Client: A lone phenylalanine stands out in the mostly helical site on my target, an anti-sigma factor antagonist from Planctomycetota. The binder is an antibody Fv.

Target: MQKRRVKMAGLKIRMKKLGDGAVLLVVSGYLDAHTFEEMEKVMERLFDANIYKIIVDMSQLSYISSAGAGVFISKVGQATENGGNIVFLRPSEPVMEVFDLLGLTQIFPIVYSEKEALAQFGLAP

Starting design: VH: QITLKESGPTLVKPTQTLTLTCTFSGFSLSTYGVLVSWIRQPPGKALEWLASIFWSDLKVYNPSLKSRLTVTKDTSKNQVVLTMTNMDPVDTATYYCARDSFDEPFYWGQGTLVTVSS VL: DIQMTQSPSSLSTSVGDRVTITCRASQDIKKLLAWYQQKPGKAPKLLIYDATKLQSGVASRFSGSGSGTDFTFTISSLQPEDVATYFCQQYNLVSMTFGQGTKLEIK

This is the structural model for those sequences.
Amino acid sequence: MQKRRVKMAGLKIRMKKLGDGAVLLVVSGYLDAHTFEEMEKVMERLFDANIYKIIVDMSQLSYISSAGAGVFISKVGQATENGGNIVFLRPSEPVMEVFDLLGLTQIFPIVYSEKEALAQFGLAP
Amino acid sequence: QITLKESGPTLVKPTQTLTLTCTFSGFSLSTYGVLVSWIRQPPGKALEWLASIFWSDLKVYNPSLKSRLTVTKDTSKNQVVLTMTNMDPVDTATYYCARDSFDEPFYWGQGTLVTVSS
Amino acid sequence: DIQMTQSPSSLSTSVGDRVTITCRASQDIKKLLAWYQQKPGKAPKLLIYDATKLQSGVASRFSGSGSGTDFTFTISSLQPEDVATYFCQQYNLVSMTFGQGTKLEIK
């Protein structure tokens, strides 16, 4: 259920293929109850292409809610069952506070460099 | 109307495995953002969270009890099952299942008292 | 793990009195806090969610305030049917913790 009206804020997702079944998603804007379906569609397209190693670069993400974070909870099982994972890269301090409060740090790796992110999948920079 | 009801044995001997079933109606565990949680309350003591199962089949457990707990679901039957191994008298409690979601109030089952004694 | 410290542990007061119960979280939980009433042999009943929002069907004499780490639950005028244990709950998707409870009695 929608809890707030988000003025014009949206979600932008840019993709960079990394090879070896891995992708970098650079996300910006707001990931919440109004925008989570955009992320869901991107994740589904990746899975349709047999891409299961997903790095989500959050350095430009302004806001995440529990409803927005739910998309990753929806998809992490399929990623891990196929030998991949979802790794969060460079969440801001406000986003990290939400992750800590929601307990997401117990589910998802959170890293602060591309080298660390690739290491989660056994890949070299 | 959302309802949840716990069922299973009310008396368990030490070392036995407890299996409890939560049967619910008024919602589906396939719905985005919905969880079912198991919580217990020893007589006269605080509530303690045990485990949760998400609509996505993601499972999370209280770390202090994780080795003893298993939670599963059957979405078609509107059921969640909790299994807790190696029961001990200190595990005597009322066991609740509850429906949780991102934007809605927590809905509790009526609870079932499980006594663990020789 | 987030700890919830609730006070007082028990309270005995008179019908019509104002009742105040507090909860303190070990870290900032924003407004992700609920207050429950529980009578013996019954499941907890949600009274307040999001720290301040009254659940549907709950009497207006119940209220909650606070954010961050310090939260207050108030009964503006105690009624005989309010004899119960009251407790707070911090909640998130992965874990939840509960206050120890406050047993409320009438003198």

Consultant: The structures and binding changes I describe are all computed, not measured. H: and L: mark the antibody's heavy and light chains, and target residues have no prefix. Numbering runs sequentially along each chain. Each variant is compared with the working design, the best so far.

Client: H:Val60 has no lasting target contact, while H:Phe102 rests against Ser66, Ala67 and Gly70. Explain briefly how H:V60W with H:F102M changes binding.

Consultant: The pair sharply erodes predicted binding, and no reliable pose emerges. Methionine may cover those small residues poorly, or tryptophan may crowd its neighbours.

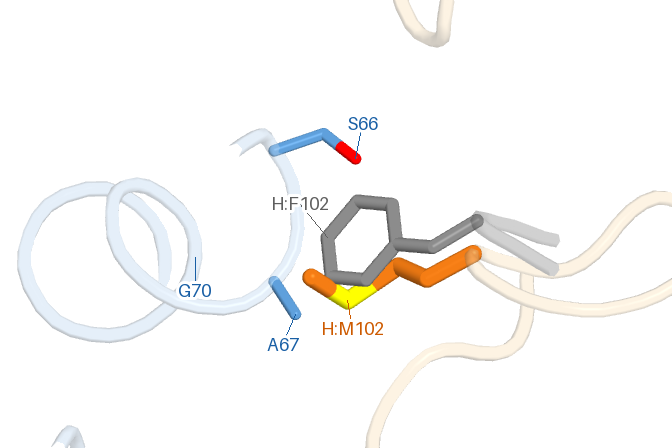
H:F102M overlaid on the earlier pose, with the old side chain gray, the new one orange and target Ser66, Ala67 and Gly70 blue. Only one of the repeated predictions is pictured each time, with dashes for its possible hydrogen bonds; the text follows the consensus of the predictions, so the two can differ.

Client: H:Tyr32 touches Phe36, Gly70 and Val71 and hydrogen-bonds to the backbone of Ala67 and Val71. H:Asp103 has no steady partner. How would H:Y32L with H:D103E change the interaction?

Consultant: It would weaken it, by prediction. The new contacts are uncertain, but leucine lacks tyrosine's ring and hydroxyl, a plausible cost.

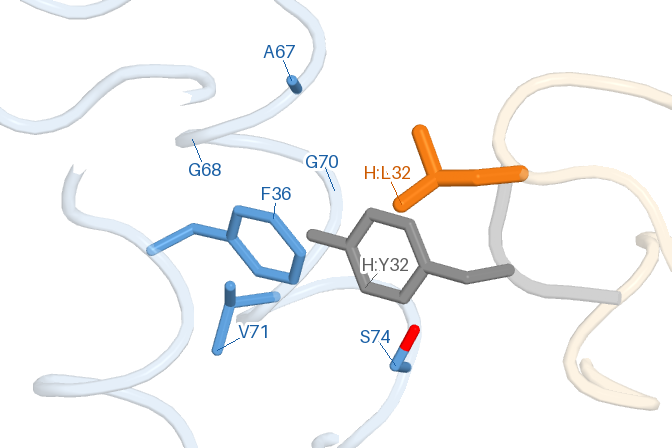
H:Y32L with target Phe36, Ala67, Gly70 and Val71.

Client: L:Lys30 grazes Leu101. L:Asn92 lies against Leu101 and Leu102 and hydrogen-bonds to the Leu101 backbone. Could L:K30N with L:N92M weaken the interaction?

Consultant: Yes, a large loss is predicted. No pose is trustworthy, though methionine's inability to copy the amide's hydrogen bond may contribute.

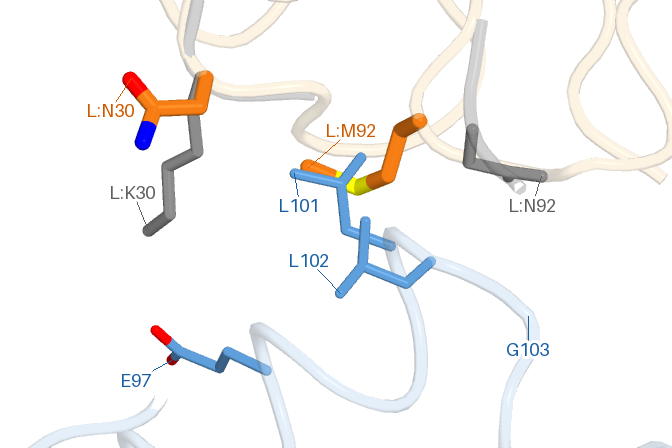
L:N92M and L:K30N overlaid on the earlier pose, with target Glu97, Leu101, Leu102 and Gly103.

Client: H:Phe54 touches Ile73. L:Val94 contacts Leu102, Gly103, Gln106 and Ile107, and bonds backbone to backbone with Leu102. Is the H:F54L, L:V94P variant an improvement?

Consultant: No, a severe predicted regression, without a dependable pose. Proline has no backbone NH to donate and may distort the loop, while leucine may cover Ile73 less well.

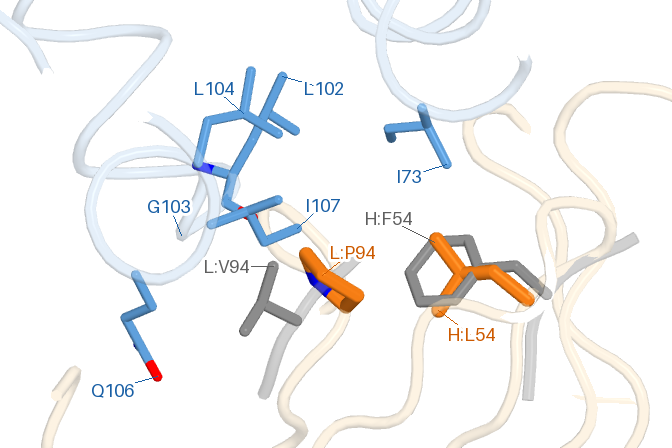
L:V94P and H:F54L overlaid on the earlier pose, with target Ile73, Leu102, Gln106 and Ile107.

Client: H:Asp103 makes no stable contact, and L:Asp28 only brushes Leu101. Explain what H:D103W with L:D28I does to binding.

Consultant: It greatly erodes modelled binding, so the starting sequence remains the working design. The placement is too uncertain for contacts to explain why.

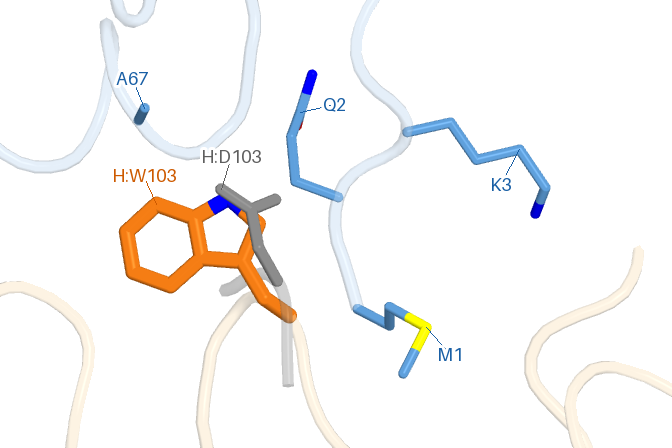
H:D103W with target Met1, Gln2, Lys3 and Ala67.

Client: How would H:F102L with L:N92L change the interaction? They replace the ring over Ser66, Ala67 and Gly70 and the amide bonded to Leu101.

Consultant: They would be expected to weaken it badly. No convincing pose results. As with methionine, a nonpolar replacement for L:Asn92 may forfeit a useful hydrogen bond.

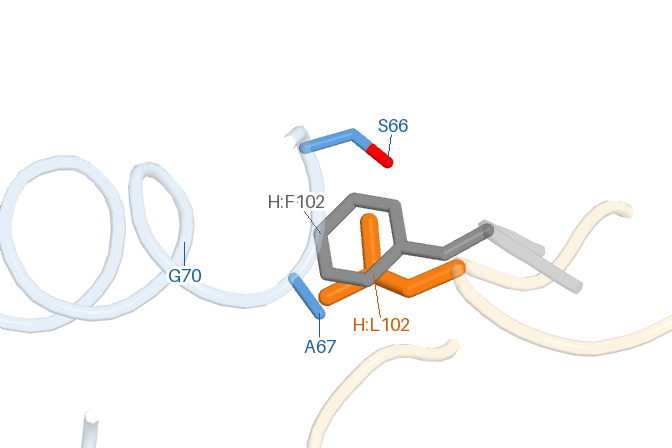
H:F102L overlaid on the earlier pose, with target Ser66, Ala67 and Gly70.

Client: L:Ile29 leans on Leu101. Could L:I29R alone weaken the interaction?

Consultant: Unlikely; it is predicted to strengthen it, and it enters the working design. Arginine hydrogen-bonds to the Leu101 backbone, probably suiting a carbonyl exposed near the helix end. Elsewhere, L:Leu93 gains a backbone hydrogen bond with Leu102, and H:Leu58 reaches Val76.

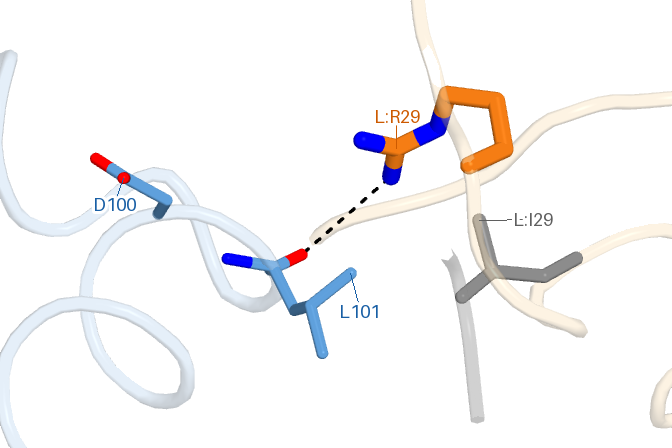
L:I29R with target Asp100 and Leu101.

Client: H:Leu58 now touches Val76 and Ile107, while L:Lys31 has no regular contact. Does H:L58F with L:K31I improve binding?

Consultant: Yes, a predicted improvement, and both are kept. H:Phe58 contacts Ile73 as well as Val76 and Ile107, while L:Ile31 just skims Leu101. L:Asn92 gains a hydrogen bond to Gln106, though H:Ser56 and L:Arg29 lose theirs to the backbone of Ile73 and Leu101, respectively. The larger ring plausibly fills the hydrophobic patch better, but neither mutation is tested alone.

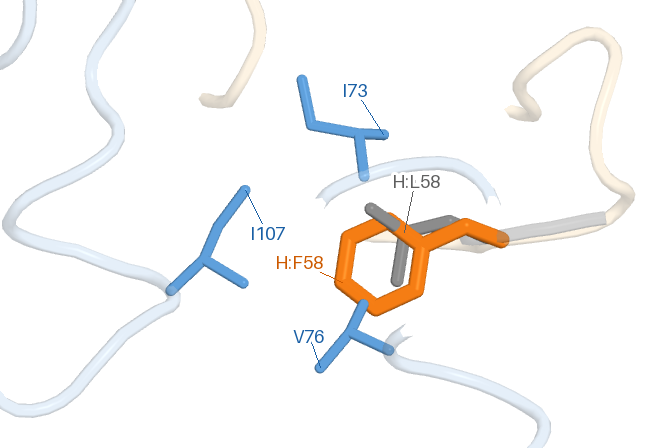
H:L58F with target Ile73, Val76 and Ile107.

Client: H:Phe54 sits on Ile73. L:Asn92 now touches Leu102 and Gly103 and bonds to Gln106. Explain how H:F54W with L:N92D changes binding.

Consultant: It erodes computed binding severely, and neither is kept. Both positions retain their contacts, so those don't explain it. Partly burying a charge, or fitting a bulkier ring, may be costly.

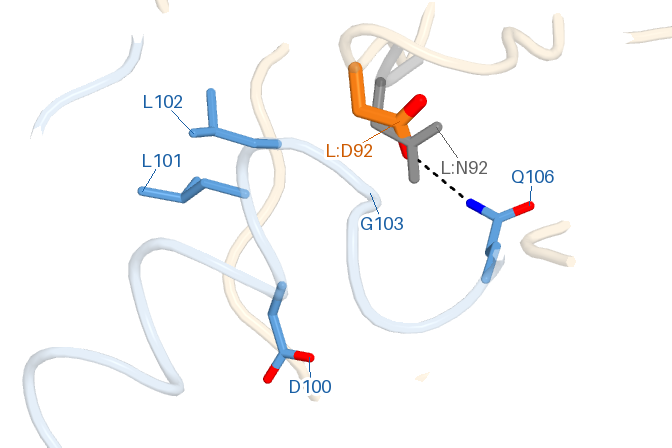
L:N92D with target Asp100, Leu102, Gly103 and Gln106.

Client: H:Asp100 has no steady contact, and H:Phe102 still covers Ser66, Ala67 and Gly70. How would H:D100R with H:F102L change the interaction?

Consultant: It would strengthen it in the predictions, so both join the working design. H:Leu102 touches only Ser66, H:Arg100 finds no lasting partner on the target, and H:Asp103 gains a hydrogen bond to Serine 66. The loop may settle more favorably. Leucine is evidently tolerable here, which casts suspicion on L:N92L in the earlier pairing, although the background differs.

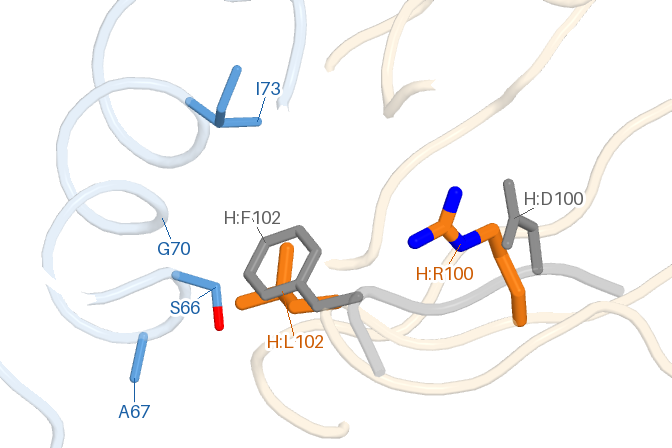
H:F102L and H:D100R with target Ser66, Ala67, Gly70 and Ile73.

Client: H:Leu102 rests on Ser66, and L:Ser95 hydrogen-bonds to Gln106. Could H:L102T with L:S95M weaken the interaction?

Consultant: Yes, it is predicted to weaken it greatly. Threonine hardly reaches Ser66, and methionine meets Gln106 without the hydrogen bond. H:Trp55 also trades packing against Ser74 for a hydrogen bond to it. Thinner packing or the lost bond to Gln106 could be responsible.

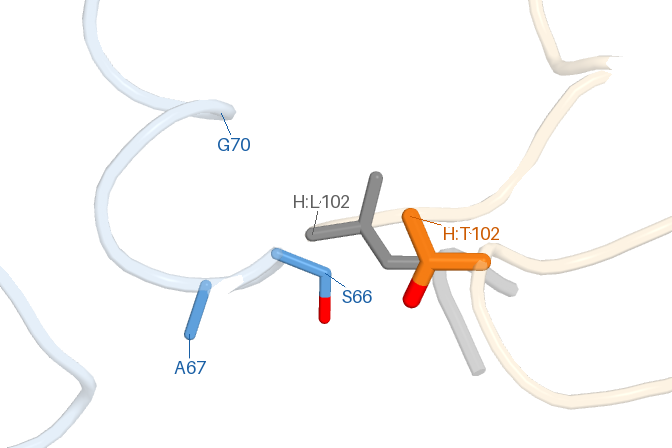
H:L102T with target Ser66, Ala67 and Gly70.

Client: L:Lys30 now lies along Glu97 and Leu101, and L:Val94 against Gly103, Gln106 and Ile107. Is the L:K30N, L:V94Q variant an improvement?

Consultant: No, a large predicted regression. L:Asn30 bonds to the Glu97 backbone and still touches Leu101, and glutamine keeps valine's partners. L:Asn92 leaves Leu102, Gly103 and Gln106 for Leu101 and the Asp100 backbone, while L:Leu93 gains a backbone bond with Leu101. That rearrangement, or losing a positive charge near Glu97, may outweigh the new bonds.

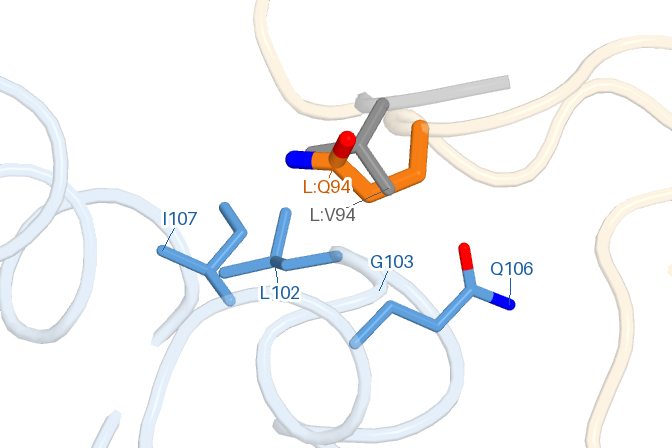
L:V94Q with target Leu102, Gly103, Gln106 and Ile107.

Client: H:Tyr32 contacts Phe36, Ala67 and Gly70, still bonding to the target backbone, and H:Ser56 touches Ser74. Explain how H:Y32F with H:S56R changes binding.

Consultant: It strongly erodes predicted binding. Phenylalanine preserves the packing but loses the hydrogen bonds to Ala67 and Val71. Arginine still touches Ser74 but brings its positive charge near Lys75. Both the missing hydroxyl and repulsion are likely costs.

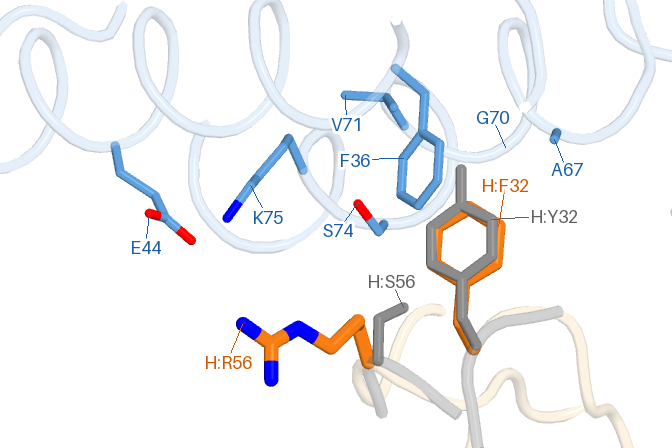
H:Y32F and H:S56R with target Phe36, Ala67, Val71, Ser74 and Lys75.

Client: H:Val60 has no persistent contact, and L:Ile31 grazes Leu101. How would H:V60I with L:I31F change the interaction?

Consultant: It would weaken it, as modelled, so the working design stands. Neither new side chain engages the target steadily. L:Lys30 loses Glu97 and L:Asn92 loses its bond to Gln106, perhaps because the ring disturbs the light-chain loops.

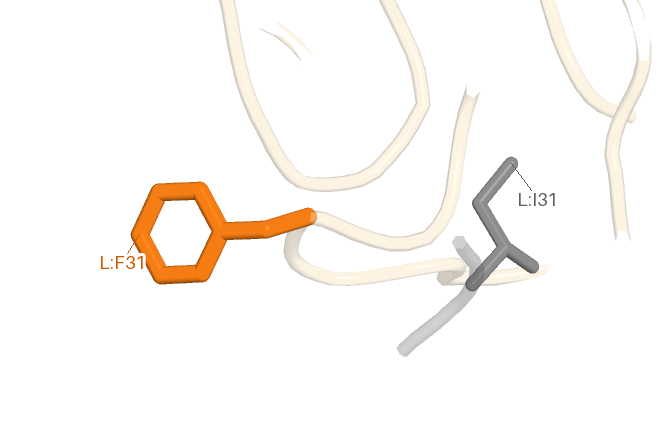
L:I31F, with the old binder overlaid on the new pose and no target residue near enough to draw.

Client: Neither H:Leu35 nor H:Ser101 holds a target contact. Does H:L35Y with H:S101G represent an improvement?

Consultant: Yes, a predicted improvement, and both are kept. Neither makes steady contact afterwards either, though the packing of H:Phe58 on Ile73, which seems to come and go, returns. The effect may be indirect, through loop shape.

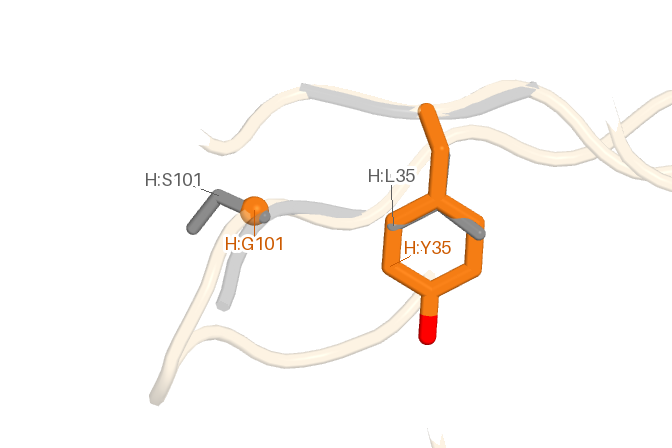
H:L35Y and H:S101G, with no target residue near enough to draw.

Client: Which design is best overall?

Consultant: This last one, predicted to bind far better than the start, with a confidently modelled interface. It carries H:L35Y, H:L58F, H:D100R, H:S101G, H:F102L, L:I29R and L:K31I.

Final design: VH: QITLKESGPTLVKPTQTLTLTCTFSGFSLSTYGVYVSWIRQPPGKALEWLASIFWSDFKVYNPSLKSRLTVTKDTSKNQVVLTMTNMDPVDTATYYCARRGLDEPFYWGQGTLVTVSS VL: DIQMTQSPSSLSTSVGDRVTITCRASQDRKILLAWYQQKPGKAPKLLIYDATKLQSGVASRFSGSGSGTDFTFTISSLQPEDVATYFCQQYNLVSMTFGQGTKLEIK

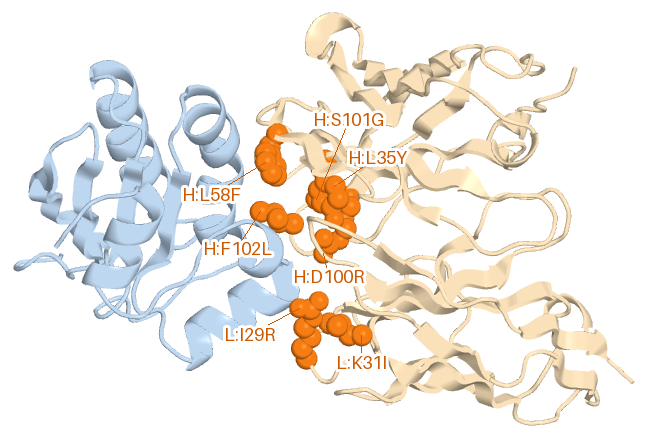
The final complex, target pale blue and binder pale orange, with side chains that differ from the start as orange spheres.

Client: What does this target want from a binder?

Consultant: The predictions favor aromatic side chains along the helix from Ala67 to Val76. H:Tyr32 offers a ring to Phe36 and a hydroxyl to the backbone, H:Phe54 and H:Trp55 cover Ile73, and H:Phe58 spans Ile73, Val76 and Ile107. Small, neutral H:Ser56 suits Ser74, and H:Asp103 gives Ser66 a polar partner.

From Glu97 to Ile107, they favor L:Lys30 and L:Leu32 against Leu101, a neutral amide at L:Asn92 for Gln106, the L:Leu93 backbone bond to Leu102, and compact, nonpolar L:Val94. L:I29R is the only mutation whose predicted benefit is isolated, although its hydrogen bond does not persist.

The cautions are tentative, since they come from paired mutations. The predictions disfavor removing the H:Tyr32 hydroxyl, placing positive charge near Lys75, making L:Asn92 nonpolar or acidic, and replacing H:Phe54, H:Val60, L:Lys30 or L:Val94.